Varying an antibody against a DUF1795 protein

The starting design is an antibody Fv set against a DUF1795 domain-containing protein from Enterobacterales. Its heavy chain loops lie along the target's strands and reach an acidic helix, while its light chain meets the neighboring loops. Every structure and binding effect here comes from computation, with nothing measured at the bench.

Target: MSDVKYTLSEGTLTLPEAVQDRSMTILSLPKAGASLVLTRAWDVKPGDEEAYLKSQVAKIKRDMKKFTGGEAQDTQVGGRPAQEVALRFENHGVTVHEQLATTMLDDHLLVMAMSRTAPFDEDALALWESIKAGLEFTPGEGA

Starting design: VH: QVQLQESGPGLVKPSQTLSLTCSFSGFSVSSPGFSAGWIRQPSGKGLEWLAYILSTGHLYYNPSLKSRLTISKDTSKNQVSLKITSVTAADTAVYFCARVKRGTIDYWGQGTLVTVSS VL: DIQMTQSTSSLSASVGDRVTITCRASQRIDSSLAWYQQKPGKAVKLLIYYADKLQSGVPSRFSGSGSGTDYTLTISSLQQEDFATYFCQQAYTYSITFGQGTKLEIK

A model of the two together, with the target as the first chain:
Amino acid sequence: MSDVKYTLSEGTLTLPEAVQDRSMTILSLPKAGASLVLTRAWDVKPGDEEAYLKSQVAKIKRDMKKFTGGEAQDTQVGGRPAQEVALRFENHGVTVHEQLATTMLDDHLLVMAMSRTAPFDEDALALWESIKAGLEFTPGEGA
Amino acid sequence: QVQLQESGPGLVKPSQTLSLTCSFSGFSVSSPGFSAGWIRQPSGKGLEWLAYILSTGHLYYNPSLKSRLTISKDTSKNQVSLKITSVTAADTAVYFCARVKRGTIDYWGQGTLVTVSS
Amino acid sequence: DIQMTQSTSSLSASVGDRVTITCRASQRIDSSLAWYQQKPGKAVKLLIYYADKLQSGVPSRFSGSGSGTDYTLTISSLQQEDFATYFCQQAYTYSITFGQGTKLEIK
Repeated sequence: MSDVKYTLSEGTLTLPEAVQDRSMTILSLPKAGASLVLTRAWDVKPGDEEAYLKSQVAKIKRDMKKFTGGEAQDTQVGGRPAQEVALRFENHGVTVHEQLATTMLDDHLLVMAMSRTAPFDEDALALWESIKAGLEFTPGEGA
Repeated sequence: QVQLQESGPGLVKPSQTLSLTCSFSGFSVSSPGFSAGWIRQPSGKGLEWLAYILSTGHLYYNPSLKSRLTISKDTSKNQVSLKITSVTAADTAVYFCARVKRGTIDYWGQGTLVTVSS
Repeated sequence: DIQMTQSTSSLSASVGDRVTITCRASQRIDSSLAWYQQKPGKAVKLLIYYADKLQSGVPSRFSGSGSGTDYTLTISSLQQEDFATYFCQQAYTYSITFGQGTKLEIK
């Protein structure tokens, strides 16, 4: 019987089998006036990440009011190749400015979204770049 | 058709600055999602990346040469350039420009030989 | 740096042969691997990306496979125009590295 460890902010679970982490991480950055959301898409294969990003942007455009969105740009997350797009839309009467980045890992797509109700000024953009660049991937995960 | 053409000096003396230019045709360096880079190959040795300029404007330099490298983009001429300062004989190589998409090179130039000789 | 090793530097084959070229990474690279073809006097050409995806315009006789650290390029029926040098490249990080190359020669 091999047990698997799963670490969360409160500690570590011991589980009887390997898991797919389908959780959503939602962090508040109150001094920056921002939220940071991390999600995982386990059904995206290497090479399909561009189509996935386009489909998610199209869903936001369809479902939200006053949508504007830029074109996807190359970026990096933790030194890994990634794509990002800047979005603006209205959700329940509130204007949302969002940076959305995706990076392909071996078995899932990591999605990072930073959202603000104020526009991204120079300081907010620098914070976003620092957060992307500062991710340190766990060595040997999923080996 | 996307094509890349390197232009360089051929011969450079030690301690001088090596300047290279890549001209793009069939594709605009101002296009969203455009990224470009430089790679070199010394005679009888492996390929070595030098620098990238990403579509966001972010620059990456090979740490082993970082202080000597400058990459830039000229949108009006549809060109990407590389400078290497303080060259030595170790900088003798064929230099390639590249169009880069998420670390993969989908188009290469034909390469230009630069010889560093006293 | 992630080292990419092509253990065979030169390989002789005849038109019509099935040819396999191998590449090993010094760590897992999550299928972030590309294969290139280089001929003298010609621009280097991308063949395969993400280990097994065929680049547009590349003949279907080329294929890629592998995962983790071990990858292969296969040419199913060698043609006259396929005699060239082939090298792999990891795209796991922007600090990309290349294999040393395998020269495919006419027997």

Numbering runs sequentially along each chain, without an antibody scheme. Antibody residues are marked heavy or light, and unmarked residues are the target's. At the start, heavy K101 forms a salt bridge with E50, heavy R102 pairs with E49 and E50, and light Y92 and Y94 rest against the stretch from G79 to P81.

Round 1 combines heavy S55->H and heavy T56->Y. The serine hydrogen bonds to Q73 and the D74 backbone, and the threonine rests on Q73. Predicted affinity falls sharply. The model cannot place this variant reliably, but the rings may be too bulky for a loop so close to the strand. The start remains the running best.

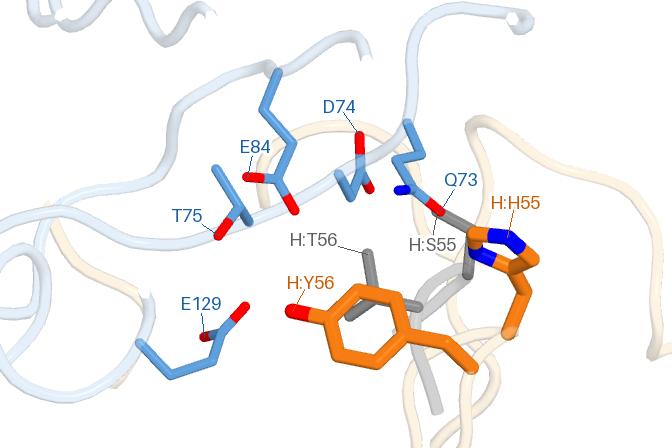
Heavy S55->H and T56->Y near Q73, D74 and T75, with old side chains gray, new ones orange and target residues blue. In every panel, a dashed line is a polar contact in that particular model; the text counts only contacts that most of the models share.

Round 2 tries heavy T56->N, at that same contact with Q73, and light K53->R, where the lysine only grazes P46. The pair is predicted to improve binding and enters the running best. Heavy N56 hydrogen bonds to T75 and E84, while light R53 bonds to the P46 backbone, lies against G47 and forms a salt bridge with D48. Both plausibly suit this acidic surface, and either could carry the gain.

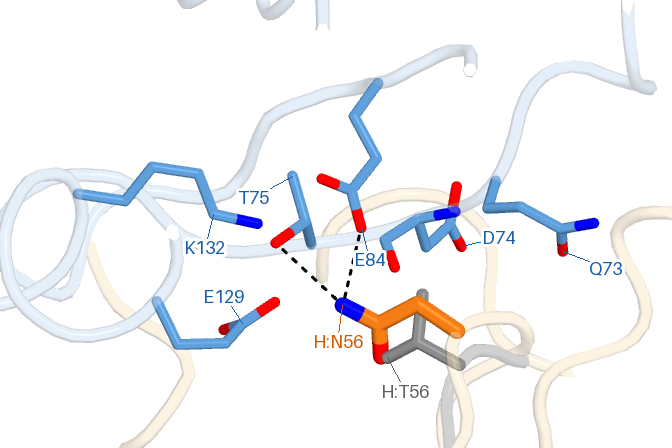
Heavy T56->N beside Q73, T75 and E84.

Round 3 makes heavy Y60->V and light S95->P. The tyrosine leans on Q76, and the serine has no lasting contact. Predicted affinity rises, so both changes stay. Neither new residue holds the target, but heavy G33 gains a backbone hydrogen bond with A72, and heavy S35 and L54 settle against D74. Some contacts go, including the bridge from heavy R102 to E50. A smaller side chain or a stiffer loop may let the antibody seat differently.

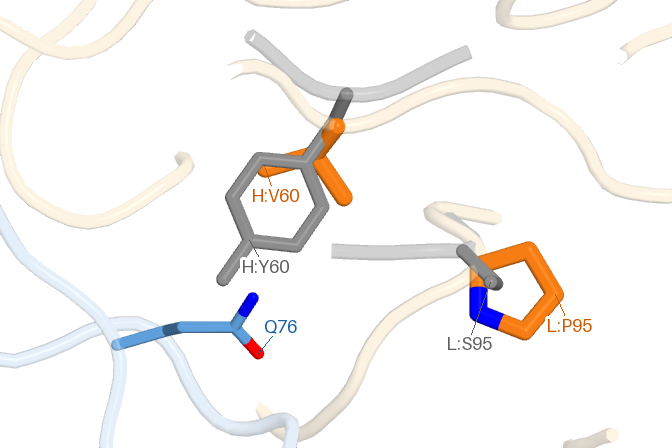
Heavy Y60->V and light S95->P, shown with Q76.

In round 4, heavy S35->R replaces a hydrogen bond partner of D74, and light T93->Q replaces one of the G79 backbone. By the model, this variant is far less likely to bind than the running best. No dependable structure emerges. Although arginine complements the charge of D74, it may not fit where serine does.

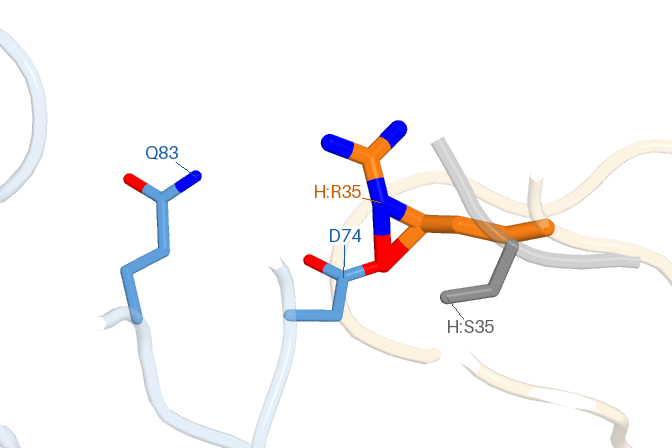
Heavy S35->R near D74 and Q83.

Round 5 brings light S31->R and light Y94->R. The serine brushes P46, while the tyrosine lies across Q76, R80 and P81 and shares a backbone hydrogen bond with G79. The changes are predicted to impair binding severely. The binding position is uncertain, though trading an aromatic ring for a positive charge beside R80 is a plausible cost.

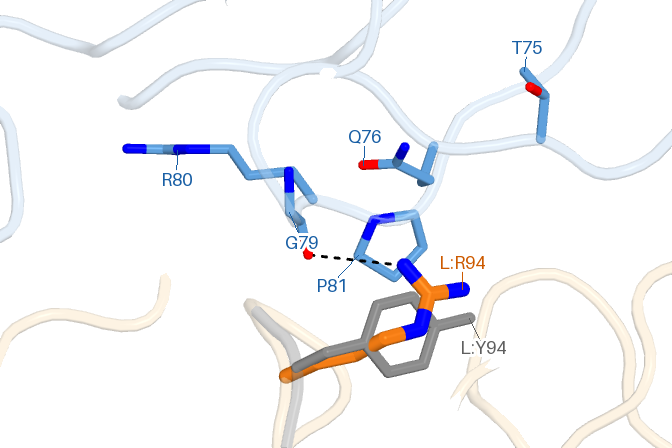
Light Y94->R among Q76, G79, R80 and P81.

Round 6 pairs heavy N56->S with light P95->L. The asparagine hydrogen bonds to T75, E84 and the D74 backbone, and the proline makes no regular contact. Predicted affinity falls steeply. Serine holds the D74 backbone but lacks the bonds to T75 and E84, and heavy G33 loses its bond to A72. Asparagine seems to offer a reach that serine and threonine lack, although the leucine, still off the target, may also unsettle its loop.

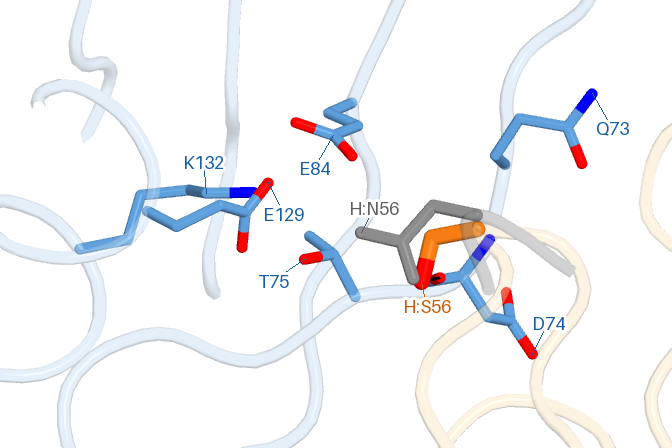
Heavy N56->S beside D74, T75 and E84.

Round 7 tests light Y50->R and light Y92->E. The first tyrosine covers P46 and G47, and the second lies against R80 and hydrogen bonds to it. The result is less likely to bind, by the model, and is set aside. Yet salt bridges appear from light R50 to E49, light E92 to R80 and heavy R102 to E50. Such pairs may not repay the loss of aromatic surface and the cost of pulling charges from water.

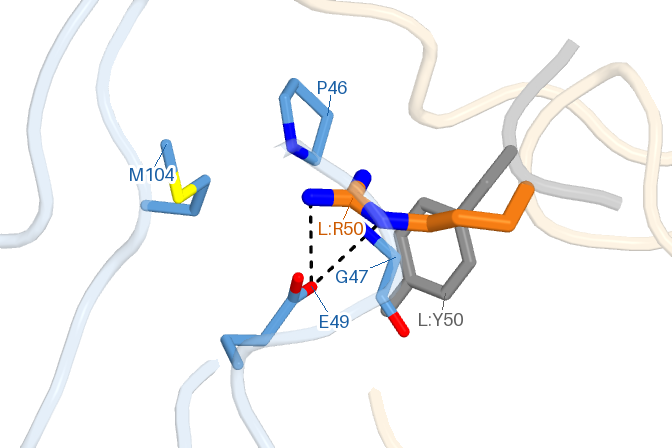
Light Y50->R near P46, G47 and E49.

Round 8 makes heavy G33->T and heavy S35->Y. The glycine bonds backbone to backbone with A72, and the serine hydrogen bonds to D74. A large fall in predicted affinity follows. Tyrosine still bonds to D74, but threonine only skims the target, and heavy L54, S55 and N56 each lose a contact with the strand. Added bulk probably pushes these loops out of position.

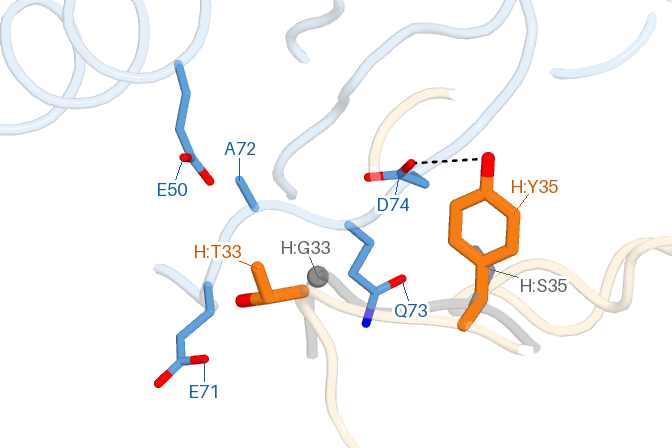
Heavy G33->T and S35->Y with E50 and the stretch from E71 to D74.

In round 9, heavy G103->D alters a glycine just within reach of P81, and light R28->Y alters an arginine paired with D106. Together they are predicted to impair binding greatly. With no trustworthy placement, the cause is unclear. Both changes make the antibody more negative, which may sit poorly with an acidic target.

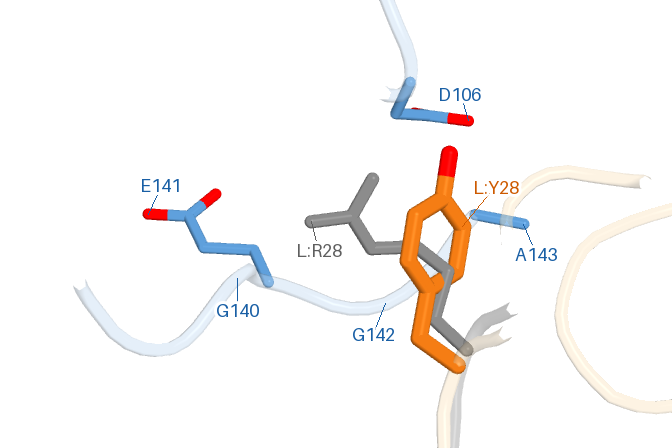
Light R28->Y, laid onto the earlier design's pose, near D106, G142 and A143.

Round 10 combines heavy L54->H and heavy V60->F. The leucine rests on D74 and T75, while the valine has no consistent partner. By the model, binding becomes much less likely. Histidine keeps the leucine's neighbors and phenylalanine reaches Q76, but heavy N56 loses hydrogen bonds to D74 and T75. As with the earlier tyrosine, a ring at heavy 60 may hinder close seating, though the histidine could share the blame.

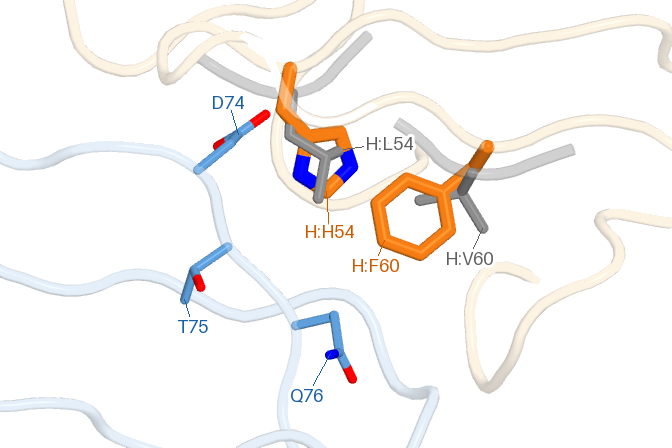
Heavy L54->H and V60->F along D74, T75 and Q76.

Round 11 tries heavy H58->N and light T93->S. The histidine sits against Q76, and the threonine hydrogen bonds to the G79 backbone. Predicted affinity rises, and this becomes the running best. Heavy N58 hydrogen bonds to T75 and E129, while light S93 makes only glancing contact. The new bonds are the likelier explanation, but neither change is tested alone.

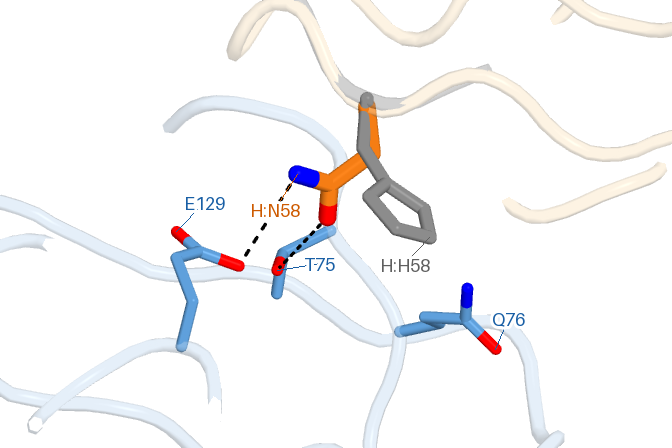
Heavy H58->N near T75, Q76 and E129.

Round 12 makes heavy K101->G and light Y50->N. The lysine forms a salt bridge with E50, and the tyrosine lies on G47. The pair is predicted to impair binding heavily. The bridge disappears, and both smaller residues scarcely reach the target. Lost charge pairing, lost packing and a floppier heavy loop could all contribute.

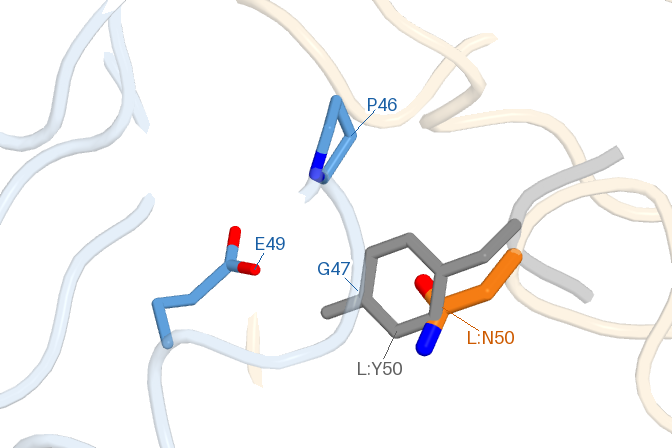
Light Y50->N beside P46, G47 and E49.

Round 13 introduces light R28->Q and light Y94->Q. The arginine now rests on A143, and the tyrosine covers R80 and P81. Predicted affinity falls a long way. Light Q28 just brushes D106, and light Q94 keeps the backbone bond to G79 without the ring's packing. Heavy N56 and N58 also lose hydrogen bonds, suggesting that these light chain contacts help steady the wider interface.

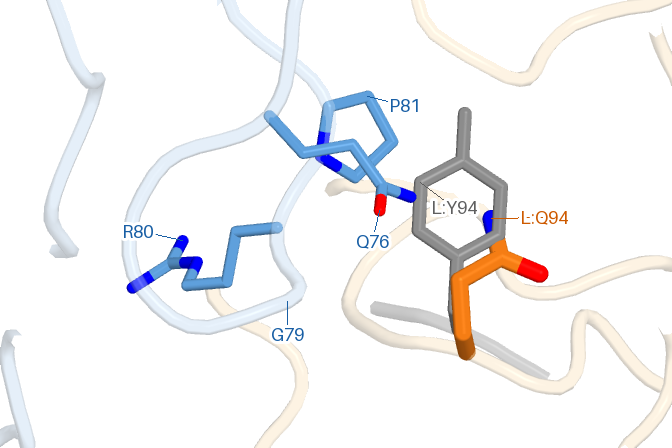
Light Y94->Q with Q76, G79, R80 and P81.

Round 14 pairs heavy S35->D, at the hydrogen bond to D74, with heavy G103->Y, at the faint contact with P81. The variant is far less likely to bind, by the model, and has no reliable bound structure. Aspartate may repel D74, and tyrosine may crowd the space that glycine leaves open.

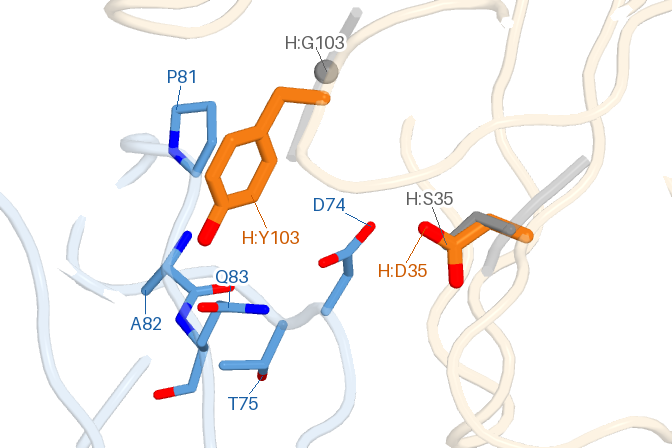
Heavy S35->D and G103->Y near D74, P81 and Q83.

The best design overall is the one from round 11, with predicted affinity far above the start and a confidently modelled interface. It carries heavy T56->N, H58->N and Y60->V, along with light K53->R, T93->S and S95->P.

Final design: VH: QVQLQESGPGLVKPSQTLSLTCSFSGFSVSSPGFSAGWIRQPSGKGLEWLAYILSNGNLVYNPSLKSRLTISKDTSKNQVSLKITSVTAADTAVYFCARVKRGTIDYWGQGTLVTVSS VL: DIQMTQSTSSLSASVGDRVTITCRASQRIDSSLAWYQQKPGKAVKLLIYYADRLQSGVPSRFSGSGSGTDYTLTISSLQQEDFATYFCQQAYSYPITFGQGTKLEIK

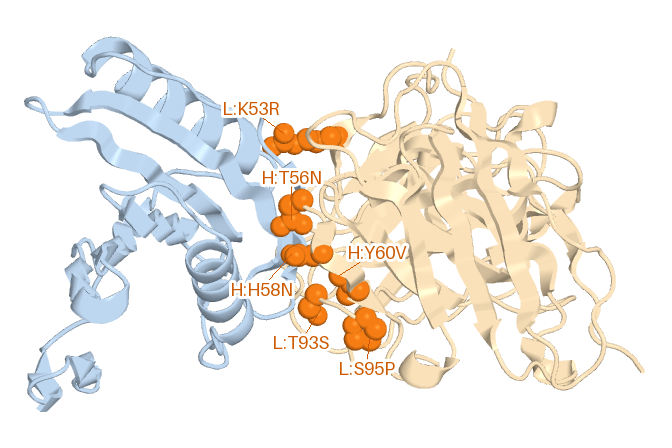
The final complex, with the target pale blue, the antibody pale orange and side chains that differ from the start as orange spheres.

The predictions favor a close, hydrogen-bonded fit along the target's A72 to T75. That means glycine at heavy 33, serines at heavy 35 and 55, leucine at heavy 54, and asparagines at heavy 56 and 58 to reach T75, E84 and E129. They favor positive side chains at heavy 101 and light 53, facing E50 and D48, and tyrosines at light 50, 92 and 94 against G47, R80 and P81. Valine at heavy 60 and proline at light 95 appear to help indirectly as a pair.

Because the changes come in pairs, each single preference is an inference. Still, the predictions argue against adding bulk at heavy 33, 35, 55, 56 or 103, placing a ring at heavy 60, putting an acid beside D74, or trading the contact tyrosines for charged or smaller polar residues. Even on this acidic target, extra salt bridges do not ensure higher predicted affinity.